# Shaping a minibinder against UPF0319 protein YPTS_1566

The surface covered on UPF0319 protein YPTS_1566, from Yersinia pseudotuberculosis serotype IB, had three main parts: loops near the N-terminus, a hydrophobic patch rich in proline and leucine, and a C-terminal helix bearing aromatic side chains. A 65-residue minibinder with two helices lay across them.

Target sequence: MTLKLTPEIDLLVVDGKNMSGSLLKGADSLELNSGMHQILFKVIKPLPTDPLVLYSSPPLIVVFNAHNTRSVAIKLPVINTLRDGHQFSKNPLYQLIGDNGHPLSVRHDVLRQDHLNNSTTLETVMAAYNVGKYNASVPAFAAIPPSPVSAVPGTTIPVAGVNTPHKTASLQGENVTEQMLQYWFLQANPETQKRFLIWAKKQPIH

Starting binder: SRRSELAFEVFEAKFYERRDRARFFRAVDSGRASQKEIEAAFARYIRSRRRYEEAERRLERYENQ

Computed backbone of the complex, before any changes:
Amino acid sequence: MTLKLTPEIDLLVVDGKNMSGSLLKGADSLELNSGMHQILFKVIKPLPTDPLVLYSSPPLIVVFNAHNTRSVAIKLPVINTLRDGHQFSKNPLYQLIGDNGHPLSVRHDVLRQDHLNNSTTLETVMAAYNVGKYNASVPAFAAIPPSPVSAVPGTTIPVAGVNTPHKTASLQGENVTEQMLQYWFLQANPETQKRFLIWAKKQPIH
Amino acid sequence: SRRSELAFEVFEAKFYERRDRARFFRAVDSGRASQKEIEAAFARYIRSRRRYEEAERRLERYENQ
Repeated sequence: MTLKLTPEIDLLVVDGKNMSGSLLKGADSLELNSGMHQILFKVIKPLPTDPLVLYSSPPLIVVFNAHNTRSVAIKLPVINTLRDGHQFSKNPLYQLIGDNGHPLSVRHDVLRQDHLNNSTTLETVMAAYNVGKYNASVPAFAAIPPSPVSAVPGTTIPVAGVNTPHKTASLQGENVTEQMLQYWFLQANPETQKRFLIWAKKQPIH
Repeated sequence: SRRSELAFEVFEAKFYERRDRARFFRAVDSGRASQKEIEAAFARYIRSRRRYEEAERRLERYENQ
């Protein structure tokens, strides 16, 4: 099952696993197993206001079952003004939309100040939340999870495609190395460019 | 206004470019990201960098009319 992501969605915890160190936060999609999932996320959006501001929601918890859907998308209301942002922060009304275009049944909550501790990780916060029997608690995710080497916590994803978002990231892997080389070369000063070209001519080509 | 719309496009594109840039350099500096993860993060950063540069060019052209 594919979780479709838009730029304003900032994933924090998925099925009890912290996403803050994961590069999959920038992906267009996330592959998840069928069944129950719990997501902690924020909405972060630049607003066309005067002055220009960056809106950030409180942390939002949503629980859904991925049974009988190939994809899920988070549908947000329009947030363009400070009033829109304030209204969303006060009463976050959003939907999860399945591949048939219809809303999924969800449990949702807002992670409030009293759930946050000054010295704990988000994984620990979510584990405590899941013990607490709140609206979006999932007891199965209450354990402190081990830190897996896989790209996505709580899902089964092909190891060869550690970073395989719904779109073409893996298909561009070969061109990305060339793009990285070209990008850094063009950022270098002329003296460094000259030294690099001399070094490169001496390297074997495999 | 048209200028205000272009200025917002620059502000928005700059935010995504800076975020993707920070994510990429964090992956490189951590020493724990796979080669594929680094490549994907770089591809995202370069796409957002190009969008930011395009937004800046649009605003610059408008201001030079």

All structures and binding effects were computed, and would need confirming by experiment. Each design was made from the best binder so far, called the template. Replaced residues always belong to the binder, and the partners they touched to the target.

## 1. F8Y+F11Y+F25R+A43V

Phe8 and Phe11 rested on the hydrophobic patch around Pro46 and Leu52, Phe25 lay against Trp184, and Ala43 had no steady partner. The variant was predicted to bind far less tightly than the template. No reliable pose emerged, possibly because tyrosine hydroxyls are costly to bury against nonpolar side chains.

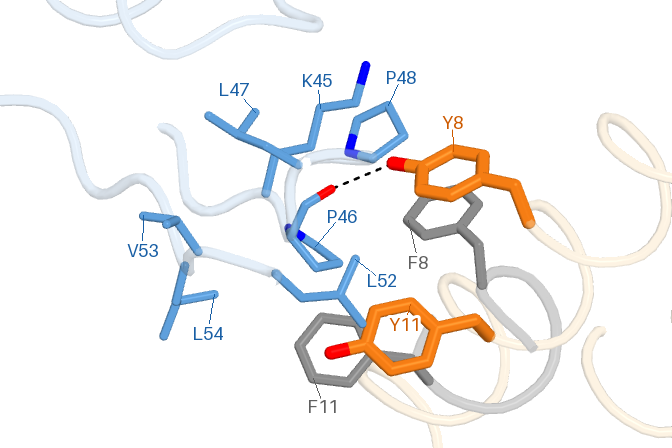
F8Y and F11Y near target Pro46, Leu47 and Leu52, with old side chains gray, new ones orange and target residues blue. Throughout, dashed lines are the polar contacts of just the one model drawn; the description keeps to bonds found in a majority of the models.

## 2. F15L+F25N+R49Q

Phe15 covered Ile44, Pro46 and Leu54, Phe25 touched Trp184, and Arg49 made no lasting contact. This variant probably bound much worse, by prediction. Its placement was uncertain, and leucine may have been a poor substitute for a flat ring against proline.

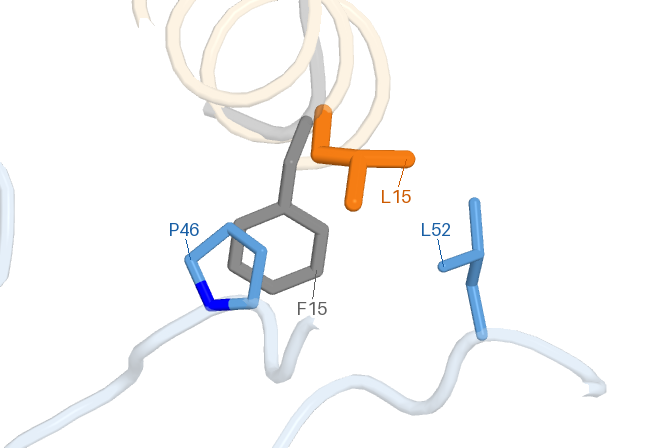
F15L near target Pro46 and Leu52, with the old binder superposed on the new pose.

## 3. F42V+R44S+Y45F

Phe42 lay along the target helix from Val176 to Trp184. Arg44 hydrogen-bonded to the backbone of Leu23 and Gly26, and Tyr45 to Tyr183. The binder bearing these replacements was computed to engage the target about as tightly as the template, which was kept. In a different pose, Val42 met Pro46 and Leu52, Phe45 grazed Pro7, and Ser44 had no steady partner. The new packing may have offset the losses.

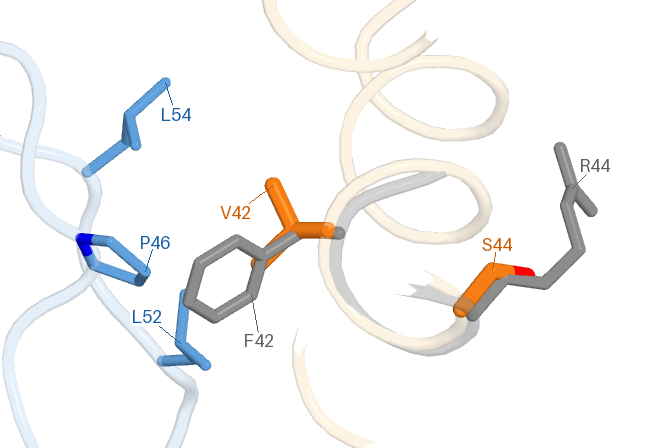
F42V and R44S with target Pro46, Leu52 and Leu54, binders superposed.

## 4. Y16R+R26T+A41H

Tyr16 sat against Pro7, Arg26 brushed Ser20 and Gly21, and Ala41 touched Leu23. All told, predicted binding was far weaker. No pose was dependable; lost ring packing at Pro7 or crowding at Leu23 could have contributed.

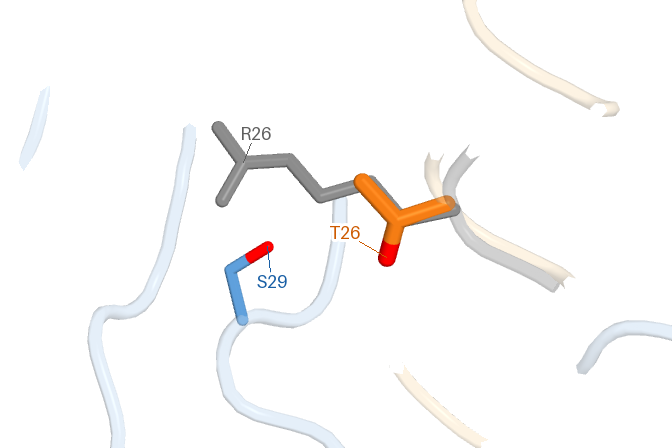
R26T near target Ser29, binders superposed.

## 5. F8M+Y16I+K36M+A40S

Phe8 contacted Pro46, Leu47, Pro48 and Leu52, and Tyr16 met Pro7. Lys36 skimmed Gly161, while Ala40 lacked a steady partner. The variant was expected to bind far less tightly than the template. It settled nowhere convincingly, perhaps because aliphatic chains fitted the target's prolines less well than aromatic faces did.

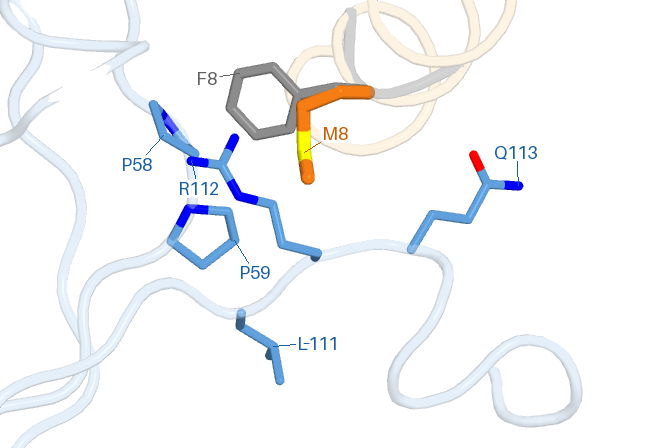
F8M near target Pro58, Pro59 and Leu111, binders superposed.

## 6. Y16M+A40S+R44Q

Tyr16 touched Pro7, Ala40 had no regular contact, and Arg44 held the backbone of Leu23 and Gly26. In the model, this variant bound much worse. Its position was unresolved, and changing both the ring and the positive charge may have loosened its hold on the target's loops.

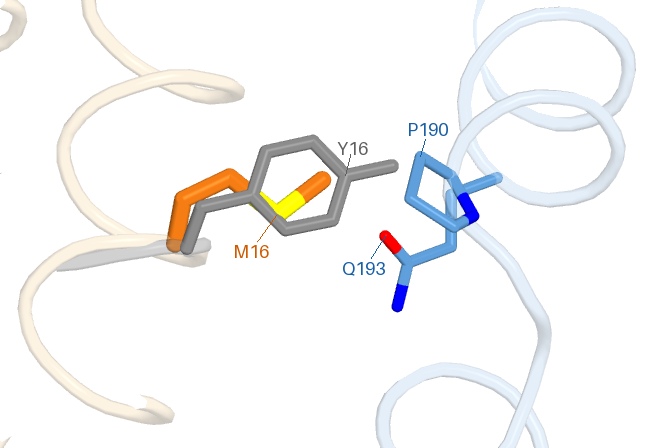
Y16M near target Pro190 and Gln193, binders superposed.

## 7. F8R+R23E+F25R

Phe8 occupied the hydrophobic patch, Arg23 formed a salt bridge with Asp10 while lying beside Lys25, and Phe25 met Trp184. The resulting binder was predicted to engage the target far less tightly. No credible pose was found. Plausibly, arginine brought charge into the nonpolar patch while glutamate repelled target Asp10.

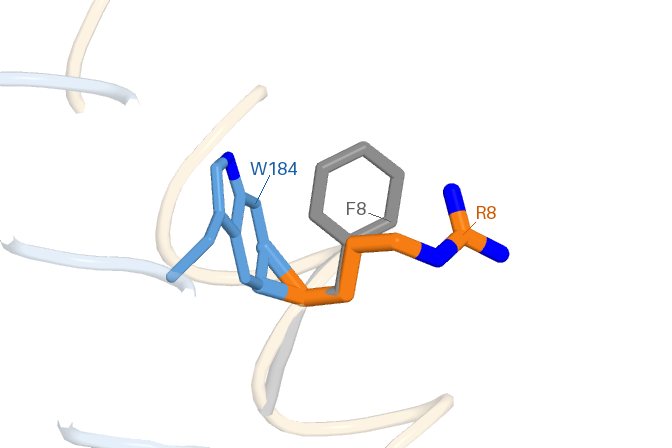
F8R near target Trp184, binders superposed.

## 8. Y16M+S34I+E37M+A43W

Tyr16 contacted Pro7, and Glu37 lay against Leu23 and Val162; Ser34 and Ala43 had no steady partners. Overall, computed binding was weaker. In a shifted pose, Met16 still reached Pro7 and Met37 met Gly21 and Leu24, but Ile34 and Trp43 gained nothing. Binder Phe8 lost target Leu52 and binder Phe25 lost Trp184, which may have outweighed new contacts with target Gln179.

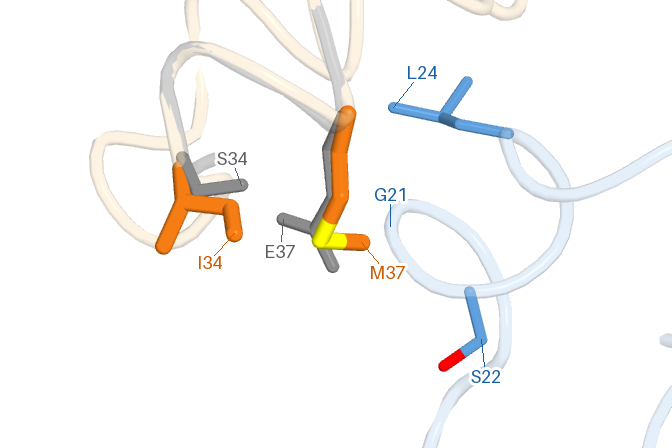
E37M and S34I with target Gly21, Ser22 and Leu24, binders superposed.

## 9. F8Y+Y16W+R51K

Phe8 lay in the hydrophobic patch and Tyr16 on Pro7, while Arg51 made no lasting contact. The variant was expected to bind less tightly than the template. It could not be placed reliably, so contacts offered no explanation, although staying aromatic was apparently not enough.

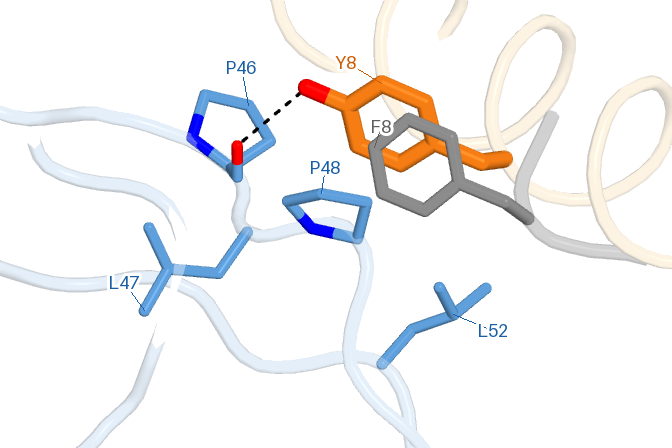
F8Y beside target Pro46, Leu47, Pro48 and Leu52.

## 10. Y16W+K36L+I46M

Tyr16 touched Pro7, Lys36 grazed Gly161, and Ile46 leaned on Tyr183. This variant probably bound worse, according to the model. Trp16 spanned Pro7 and Pro46, Leu36 brushed Ala169, and Met46 kept Tyr183. However, the pose shifted and hydrogen bonds to target Thr177 and Gly26 disappeared, perhaps the price of fitting a larger ring.

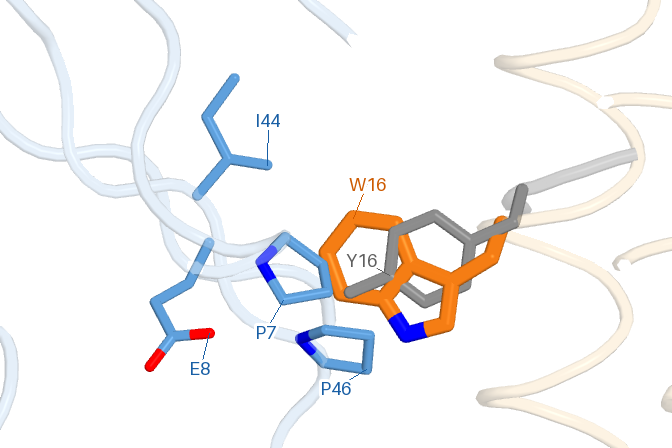
Y16W beside target Pro7, Glu8, Ile44 and Pro46.

## 11. F8R+R23E+Y45L

Phe8 covered the hydrophobic patch, Arg23 paired with Asp10, and Tyr45 both touched and hydrogen-bonded to Tyr183. The binder carrying these replacements was computed to engage the target far less tightly. No pose was trustworthy. Design 7 shared F8R+R23E, casting suspicion on that pair without separating its members.

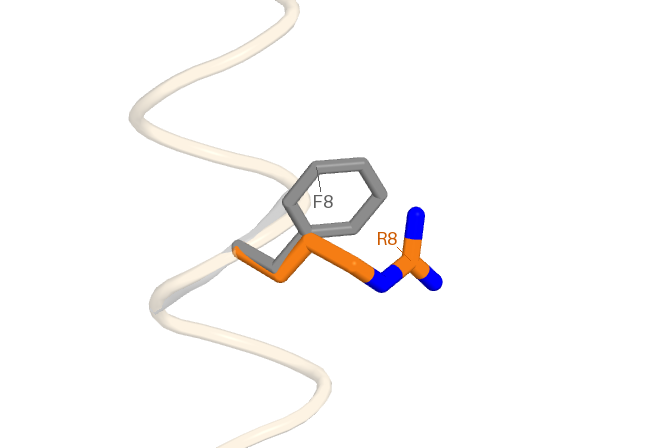
F8R, binders superposed, with no target residue close enough to draw.

## 12. F15H+F25E+R44K

Phe15 contacted Ile44, Pro46 and Leu54, Phe25 met Trp184, and Arg44 bonded to the backbone of Leu23 and Gly26. All told, the variant was predicted to bind more strongly, and it became the template.

In a shifted pose, His15 kept Pro46 and Leu54, suggesting that a smaller flat ring sufficed. Glu25 hydrogen-bonded to Tyr183, and Lys44 retained Gly26 while adding a salt bridge with Asp28. Binder Phe11 also reached target Leu54. The new polar pairings may have helped, but no replacement was tested alone.

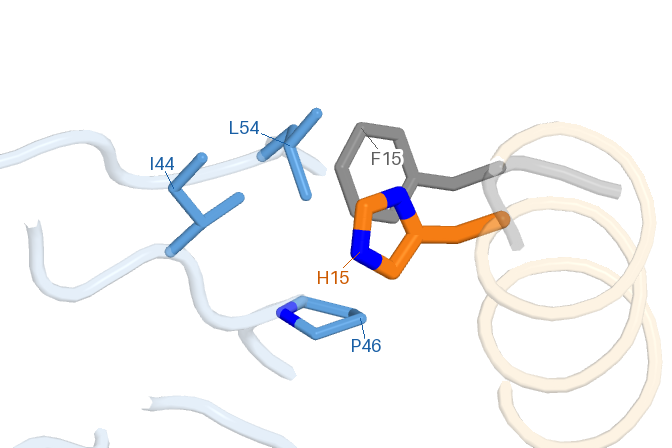
F15H beside target Ile44, Pro46 and Leu54.

## 13. E12N+V28A+E37Q

In the new template, Glu12 touched Pro46, Val28 met Trp184, and Glu37 lay on Leu23. The variant was expected to bind more tightly, and its replacements were carried forward. Asn12, Ala28 and Gln37 kept the same partners, so contacts did not explain the gain. Neutral amides may have been easier than acids to place against nonpolar surfaces.

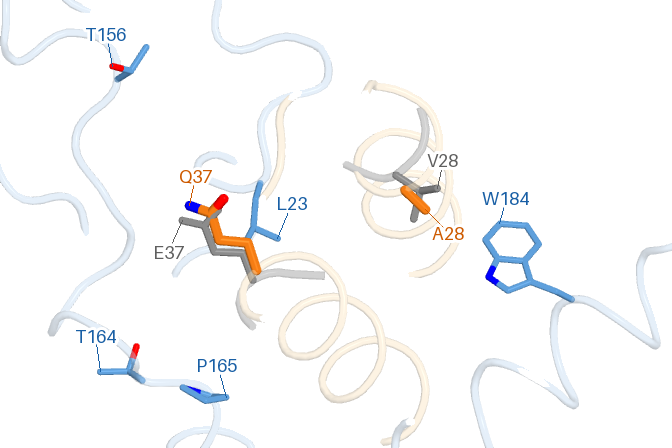
E37Q and V28A with target Leu23, Pro165 and Trp184.

## 14. A22S+R23N+A27L

Ala22 had no steady partner, Arg23 engaged Asp10, Lys25 and Gly26, and Ala27 skimmed Gly21. By prediction, this variant bound about equally well, and the template stayed. Ser22 remained free, Asn23 only brushed Lys25, and Leu27 reached Leu23. As the pose shifted, new packing on target Ser20, Val159 and Met180 may have balanced losses at Tyr183 and Trp184.

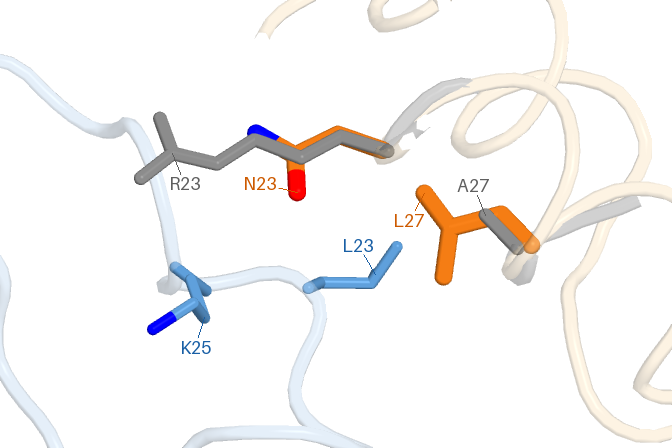
R23N and A27L near target Leu23 and Lys25, binders superposed.

## 15. F11W+Y16I+R47Y

Phe11 nestled among Pro46, Leu52, Val53 and Leu54, Tyr16 met Pro7, and Arg47 grazed Ser170. The altered binder was modelled as engaging the target far less tightly than the template. Its pose was uncertain; tryptophan may have overfilled the patch, while isoleucine removed the ring facing Pro7.

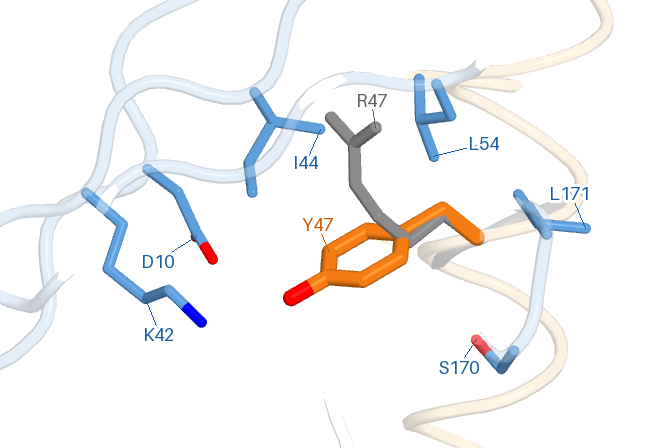
R47Y with target Asp10, Ile44, Ser170 and Leu171, binders superposed.

## 16. H15R+Q37E+K44N

His15 rested on Pro46 and Leu54, Gln37 touched Leu23, and Lys44 bonded to the Gly26 backbone. Taken together, the replacements made predicted binding far weaker. No dependable pose remained. Earlier templates had tolerated Glu37, so losing the ring at 15 or the long cationic chain at 44 seemed the likelier cause.

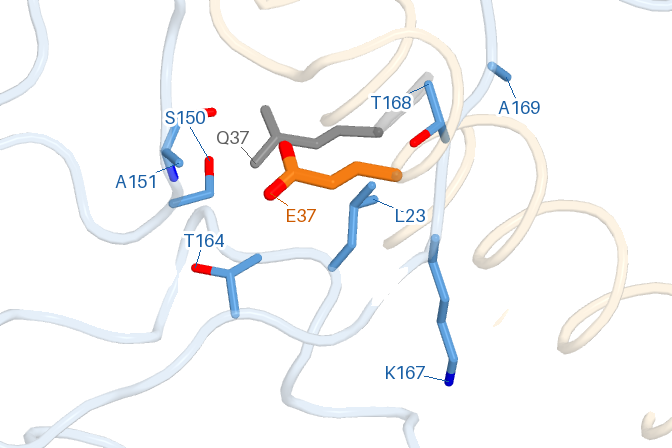
Q37E with target Leu23, Thr164 and Lys167.

## 17. R19K+A22S+R23N+Y45F

Arg19 hydrogen-bonded to the Pro7 backbone, Ala22 lacked a steady partner, Arg23 held Asp10, Lys25 and Gly26, and Tyr45 lay against Tyr183. The variant was expected to bind slightly more tightly, and it became the template.

Lys19 kept the backbone bond, Ser22 stayed free, and Asn23 touched Gly26 but gave up the salt bridge. Phe45 still met Tyr183, so the hydroxyl, which no longer bonded to it in the template, seemed dispensable. New packing by binder Arg26, Ala33 and Ile38 on target Lys25, Leu23 and Met180, respectively, may have supplied the small gain.

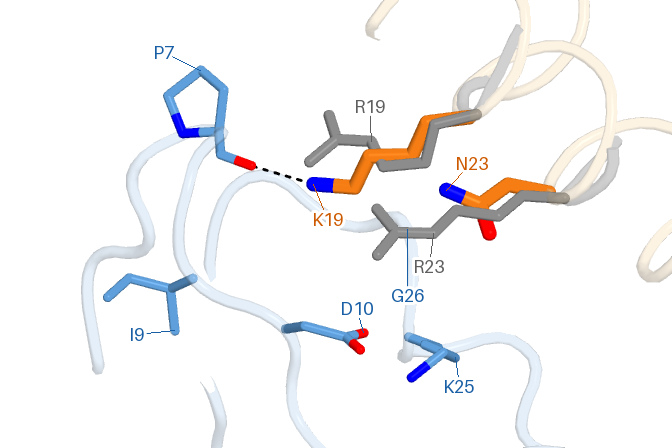
R23N and R19K with target Pro7, Asp10, Lys25 and Gly26.

## What the target wants from a binder

Design 17 was the best overall, combining the replacements of designs 12, 13 and 17. It was predicted to bind far better than the starting binder, with moderate confidence in its modelled interface.

Final binder: SRRSELAFEVFNAKHYERKDRSNFERAADSGRASQKQIEAAFAKFIRSRRRYEEAERRLERYENQ

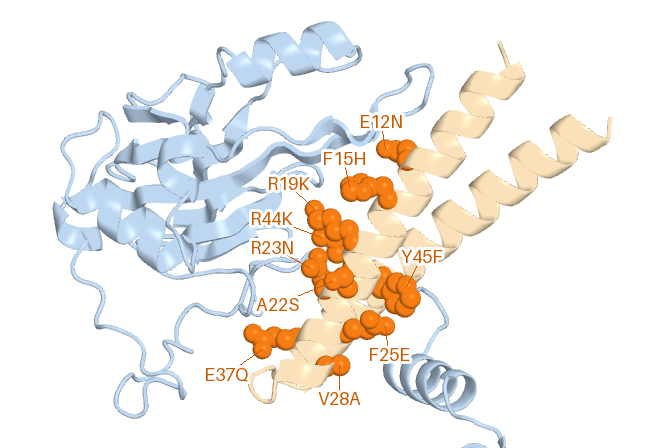
The final complex, with the target pale blue, the binder pale orange and side chains that differ from the start as orange spheres.

The predictions favored flat rings against the target's prolines and leucines: binder Phe8, Phe11 and His15 around target Pro46, and binder Tyr16 on target Pro7. Against the target helix around Met180, Tyr183 and Trp184, the favored design placed nonpolar Phe24, Ala28, Ile38, Phe42 and Phe45. Binder Arg21 and Glu25 added hydrogen bonds to target Tyr183, and binder Glu39 to Thr177.

Toward the target's loops, the predictions favored long, positive hydrogen-bond donors at binder positions 19 and 44, the latter reaching target Gly26 and Asp28. Neutral amides appeared to suit positions 12 and 37, and asparagine was tolerated at 23.

They disfavored every design that replaced Phe8, Phe11 or Tyr16, removed the ring at 15, or put an acid at 23. Because replacements always came in groups, these preferences for single positions remained inferences.